User: The target is a core-binding (CB) domain-containing protein from Cyanophyceae, possibly just one domain of it, and the binder is a nanobody.

Target sequence: MSEFEKEVAKIEKYNQPLLDGFKVWLEKANLSAKTIKMHITNIEFFAEYLVYYEPLQKLDEADEQDVSSFLIDWFPRKALWASESSTKSYMTSFKKFFSYMVETDKISPDIEAEVKDTLKEYKDDFLDAVSE

Starting nanobody: EVQLVESGGGVVQPGRSLRLSCAASGFIFSKSMMHWVRQAPGKGLEWIGNIFSDILINYNPSLKSLVTISRDDSTNTLYLQMNSLRAEDTAIYYCARARGFFITDISDFDSWGKGTLVTVSS

Predicted structure:
Amino acid sequence: MSEFEKEVAKIEKYNQPLLDGFKVWLEKANLSAKTIKMHITNIEFFAEYLVYYEPLQKLDEADEQDVSSFLIDWFPRKALWASESSTKSYMTSFKKFFSYMVETDKISPDIEAEVKDTLKEYKDDFLDAVSE
Amino acid sequence: EVQLVESGGGVVQPGRSLRLSCAASGFIFSKSMMHWVRQAPGKGLEWIGNIFSDILINYNPSLKSLVTISRDDSTNTLYLQMNSLRAEDTAIYYCARARGFFITDISDFDSWGKGTLVTVSS
């Protein structure tokens, strides 16, 4: 196993409790099992993006720049299934995930605010990036 | 060691249906994005679609009406249902796994089966 792969594995282990906690948090919101599975899957895929190239990032190190780079560039280029529908799904998952992270004291409320502002301001750009 | 073994190929008449299977081992199948790919004689590889779960299944738009991908995580088996087969569907059909959830092209697949030949002929 390469040094890069070892570092990715450490981050994946670090992230797992954050993902598990997000699932529990979503269950408290009275969402369907299918909806919960969708949000978890979306954030798992984002976590893979964060460790695709250096610098490697943990989920609690992500901010609005990471979210916007994912939605405007990575997802449209790297996901064969990217669409307006899936992009909207990711935007909702990001809003929920960052709220969960603030509510559990994992990140600053300022980061959540910047993510929500970015999603609102650049929504049309994100949807245009996957329109073909 | 990762192993992917396709089965269910053979000679079929045009208009018939066929279901292919891919038996997987050596990795956590239930956490993996699985793909079907085919190669017609003298042609390049053509991506058919992928599946992560019952809520995330994607198809090549040109093949969407002809194929259905499913999986059974309890038996580590990936399936491809093909309907209304045509001569141009003659190909070697492969199941494949990428290291991660994202691919840009077929070179990103790190594990392949040996393929199963489907011949659609009168």

What is the site like?

Reply: It is mostly helical, with charged and aromatic side chains, and includes a loop from target Ala79 to Trp81. Numbering is sequential along each chain, with no antibody scheme. All structures and outcomes here are computed, and no experiment supports them.

User: The first step is I103V, in the binder's CDR3. What happens?

Reply: The start is our reference, the best design so far, but it has no reliable pose to show Ile103's contacts. The mutation is disfavored by the calculation. The variant cannot be placed reliably either, so the cause is unclear.

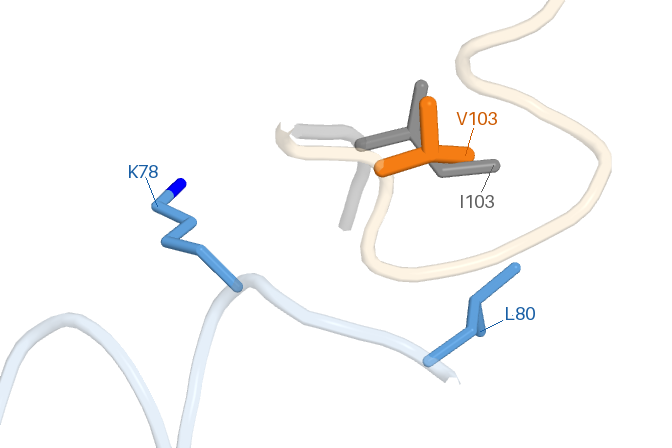
I103V near target Lys78 and Leu80, with the old side chain gray, the new one orange and target residues blue. Each close-up shows one of several predicted models, with close polar atoms joined by dashes; the text goes by what most predictions agree on, which may be fewer bonds.

User: What about D54Y with N58W, in CDR2?

Reply: Binder Asp54 and Asn58 have no assignable partners in the reference. The pair gives a poorer predicted binder. Its pose remains uncertain, and neither aromatic can be blamed individually.

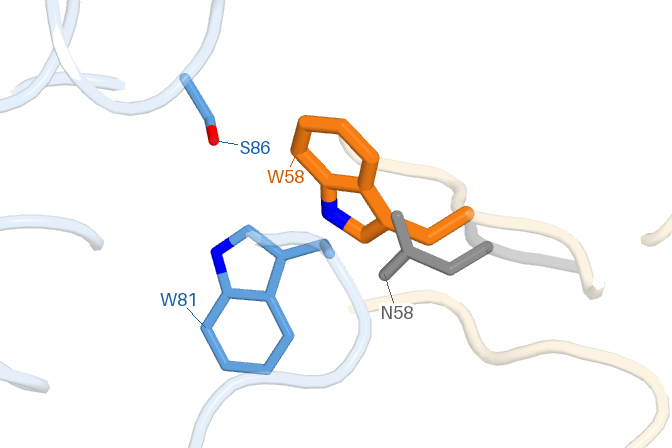
N58W near target Trp81 and Ser86.

User: And L56M, in the same loop?

Reply: Binder Leu56's contacts are likewise unknown. The calculation disfavors methionine. The side chain is longer and more flexible, but there is no dependable structure to explain the result.

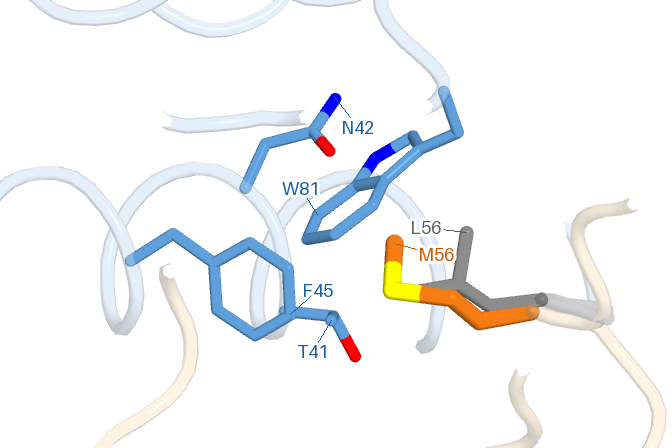
L56M near target Thr41, Asn42, Phe45 and Trp81.

User: What if I103V comes with T104S?

Reply: Neither binder Ile103 nor Thr104 has a settled position against the target. This pair is strongly favored and becomes the reference. A confident pose appears: binder Val103 forms backbone-to-backbone hydrogen bonds with target Lys78 and Leu80 and rests against that leucine, while binder Ser104 touches target Lys78. Since I103V alone is disfavored, T104S makes the difference, at least alongside valine. Removing threonine's methyl group may let the backbones approach.

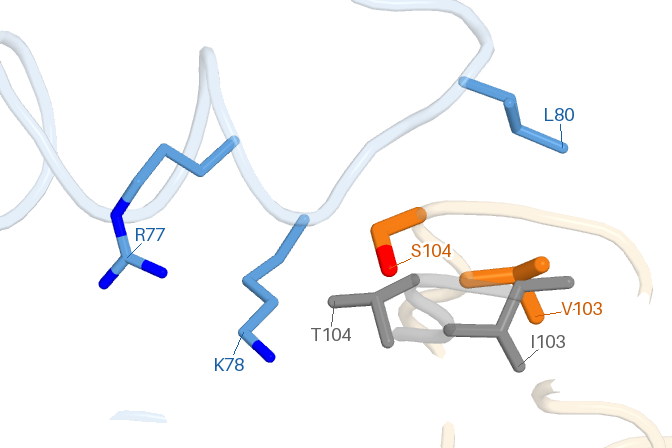
I103V and T104S near target Arg77, Lys78 and Leu80.

User: How does N58S fare?

Reply: Binder Asn58 lies against target Trp81. The variant is a much poorer predicted binder. Serine still touches that ring, but the backbone bond between binder Val103 and target Leu80 disappears, suggesting that a shorter side chain here shifts how CDR3 sits.

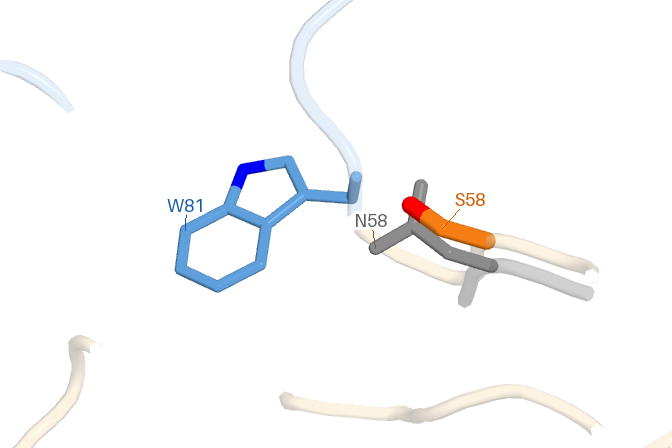
N58S beside target Trp81.

User: What do M33E and N50Y do together?

Reply: Binder Met33, in CDR1, contacts target Phe45 and Trp81, while binder Asn50, in CDR2, only grazes that tryptophan. The calculation strongly disfavors the pair. No reliable pose remains. A charge beside aromatic rings or crowding by tyrosine could be responsible, and this step cannot separate them.

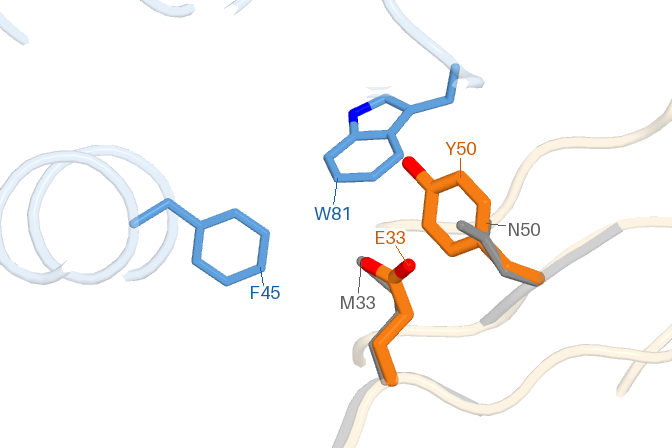
M33E and N50Y laid onto the reference pose, with target Phe45 and Trp81.

User: And F101P, in CDR3?

Reply: Binder Phe101 sits against target Phe45 and Glu48, and its backbone hydrogen-bonds to that glutamate. Proline is heavily disfavored. The nanobody loses its defined placement, plausibly because proline restricts the loop and has no backbone NH to donate.

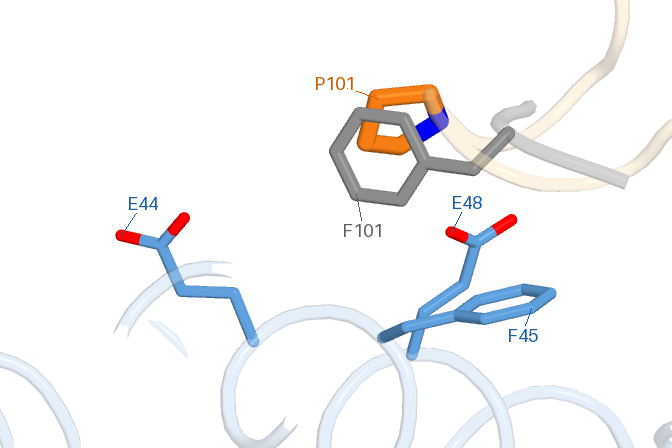
F101P near target Glu44, Phe45 and Glu48.

User: What about F102L, next door?

Reply: Binder Phe102 nestles among target Phe45, Phe70, Trp74, Lys78, Ala79 and Trp81. Leucine makes a far poorer predicted binder. The pose becomes uncertain. Although hydrophobic, leucine probably cannot fill this aromatic pocket as a broad, flat ring does.

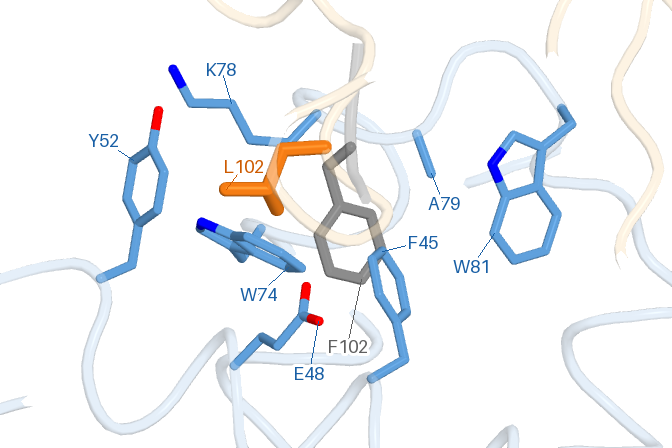
F102L with target residues including Phe45, Trp74, Lys78 and Trp81.

User: How about N50E with D54Q?

Reply: Binder Asn50 brushes target Trp81, and binder Asp54 forms a salt bridge with target Lys37. The combination is strongly disfavored. It yields no trustworthy pose. Glutamine removes the bridge's negative charge and glutamate adds one near an aromatic ring, so either mutation might be costly.

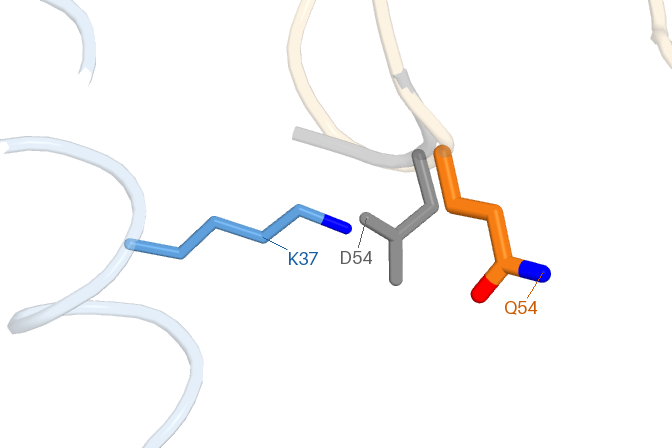
D54Q laid onto the reference pose, with target Lys37.

User: What does S53N do?

Reply: Binder Ser53, in CDR2, only just reaches target Lys37. The variant is a better predicted binder and becomes the reference. Asn53 hydrogen-bonds to target Thr41, so its longer polar side chain seems to span a gap that serine cannot.

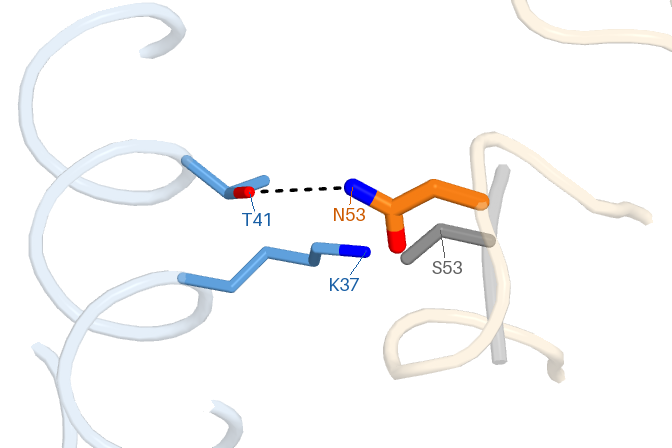
S53N near target Lys37 and Thr41.

User: And I55S, nearby?

Reply: Binder Ile55 leans on target Lys34, Lys37 and Met38. The prediction is essentially unchanged, and the reference keeps isoleucine. Serine still touches target Lys37 and Met38 and hydrogen-bonds to the backbone of Lys34, which may offset the lost hydrophobic surface.

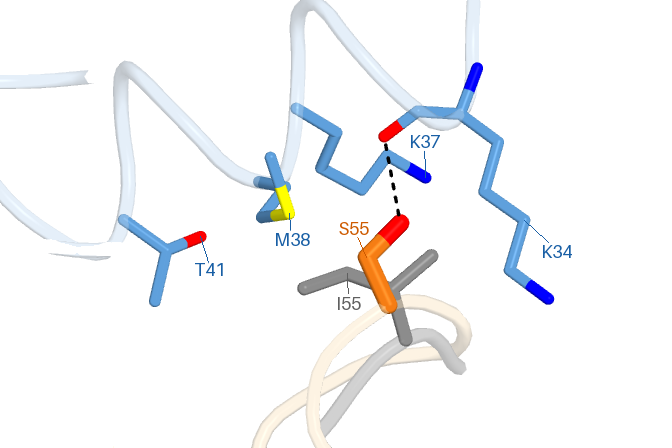
I55S near target Lys34, Lys37, Met38 and Thr41.

User: What happens with F101A?

Reply: Binder Phe101 has its side-chain contacts with target Phe45 and Glu48, plus the backbone bond. The calculation strongly disfavors alanine. That bond and the Phe45 contact survive, but binder Phe102 takes over the packing against target Glu48, and binder Val103 loses its bond to target Leu80. A small side chain may let CDR3 slip.

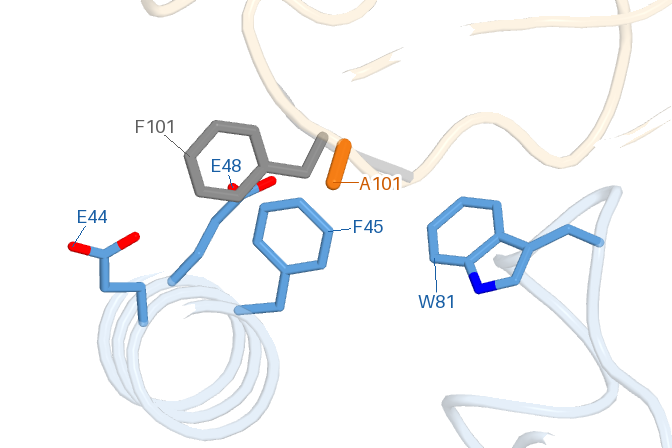
F101A near target Glu44, Phe45, Glu48 and Trp81.

User: What about M33P?

Reply: Binder Met33 lies across target Phe45 and Trp81. This mutation gives a much poorer predicted binder. No dependable pose emerges, perhaps because proline lacks methionine's reach or distorts the CDR1 backbone.

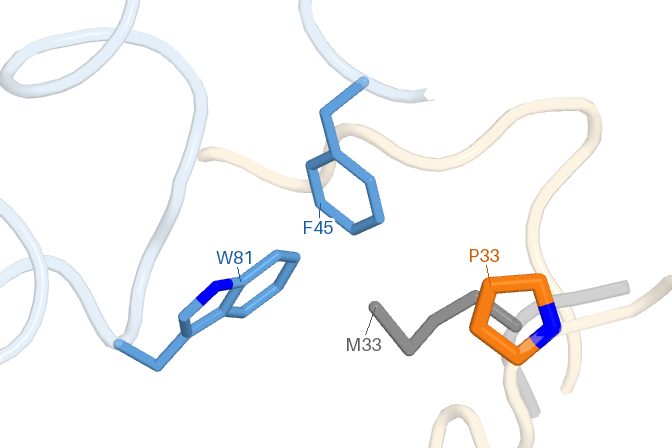
M33P near target Phe45 and Trp81.

User: How does F101L compare?

Reply: Binder Phe101 again starts against target Phe45 and Glu48. Leucine is favored by the calculation and enters the reference. It keeps both contacts and the backbone bond, while binder Ile55 now reaches target Thr41. A branched side chain may supply enough bulk while seating the nanobody better than the ring does.

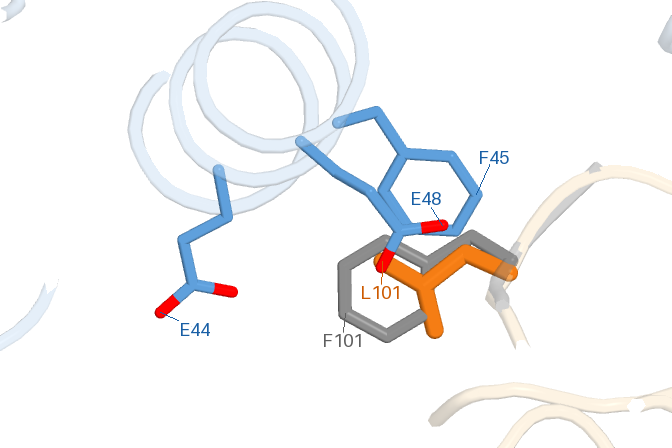
F101L near target Glu44, Phe45 and Glu48.

User: And V103W?

Reply: Binder Val103 pairs its backbone with target Lys78 and Leu80 and rests on the latter. Tryptophan is heavily disfavored. It retains the Lys78 bond and still touches Leu80, but no longer bonds to it. Binder framework residue Trp47 also leaves target Leu80, and binder Ser104 leaves target Lys78. The bulky ring probably pries this edge apart, outweighing new contacts from binder Leu56 to target Trp81 and binder Phe102 to target Glu48.

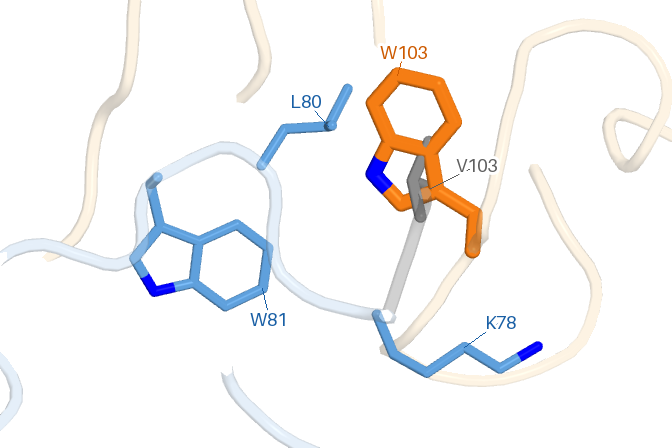
V103W near target Lys78, Leu80 and Trp81.

User: What does L101G do?

Reply: Binder Leu101 fits against target Phe45 and Glu48. Glycine makes a far poorer predicted binder. It keeps only the backbone bond to target Glu48, and although binder Phe102 now touches that glutamate, binder Ile55 loses target Thr41. Missing bulk and extra flexibility are both likely costs.

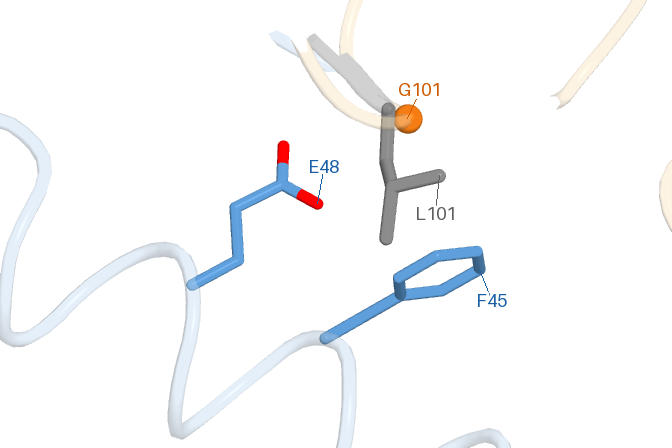
L101G near target Phe45 and Glu48.

User: How about L56F?

Reply: Binder Leu56 contacts target Phe45. The mutation is disfavored. Phenylalanine touches target Thr41 and Trp81 as well as Phe45, but binder Ile55 loses its contact with target Thr41. The larger ring may gain its contacts at its neighbor's expense.

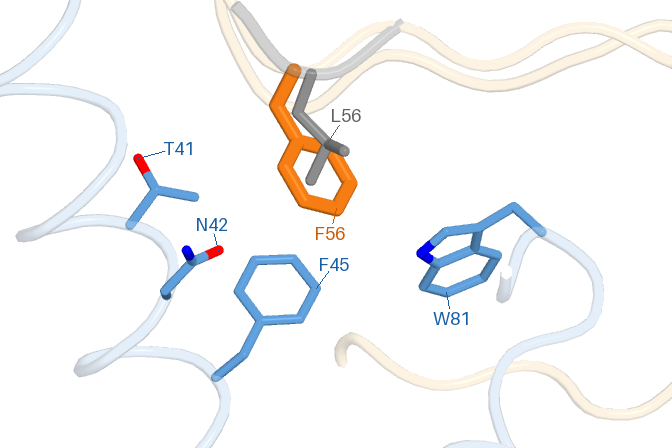
L56F near target Thr41, Asn42, Phe45 and Trp81.

User: Which design ranks highest overall?

Reply: The one carrying S53N, F101L, I103V and T104S. It is a far better predicted binder than the start and has a confidently modelled interface.

Its sequence: EVQLVESGGGVVQPGRSLRLSCAASGFIFSKSMMHWVRQAPGKGLEWIGNIFNDILINYNPSLKSLVTISRDDSTNTLYLQMNSLRAEDTAIYYCARARGLFVSDISDFDSWGKGTLVTVSS

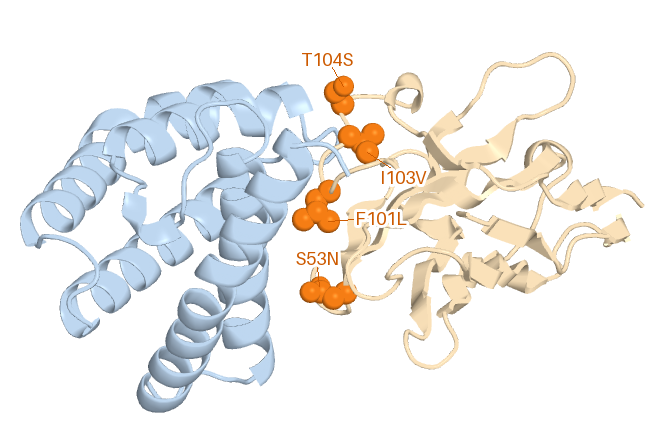
The whole final complex, with the target pale blue, the binder pale orange and side chains that differ from the start as orange spheres.

User: So what does this target want from a binder?

Reply: The predictions favor a closely fitted CDR3. At binder position 101, leucine is preferred to phenylalanine against target Phe45 and Glu48, whereas 102 needs its ring for the pocket lined by target Phe45, Phe70 and Trp74. Compact Val103 and Ser104 together support backbone pairing with target Lys78 and Leu80.

Around that core, the favored design sets binder Met33, Phe52 and Leu56 against target Phe45, binder Met33 and Asn58 against target Trp81, and binder Trp47 against target Leu80. Binder Asn53 offers an amide to target Thr41, and binder Asp54 a negative charge to target Lys37, though no step isolates that salt bridge. Binder position 55 accepts either isoleucine or serine.

In the binder, the calculations argue against proline at 33 or 101, tiny side chains at 101, leucine at 102, serine at 58, and large rings at 56 or 103. They favor side chains sized to their surroundings, and extra contacts do not appear to help when they displace existing ones.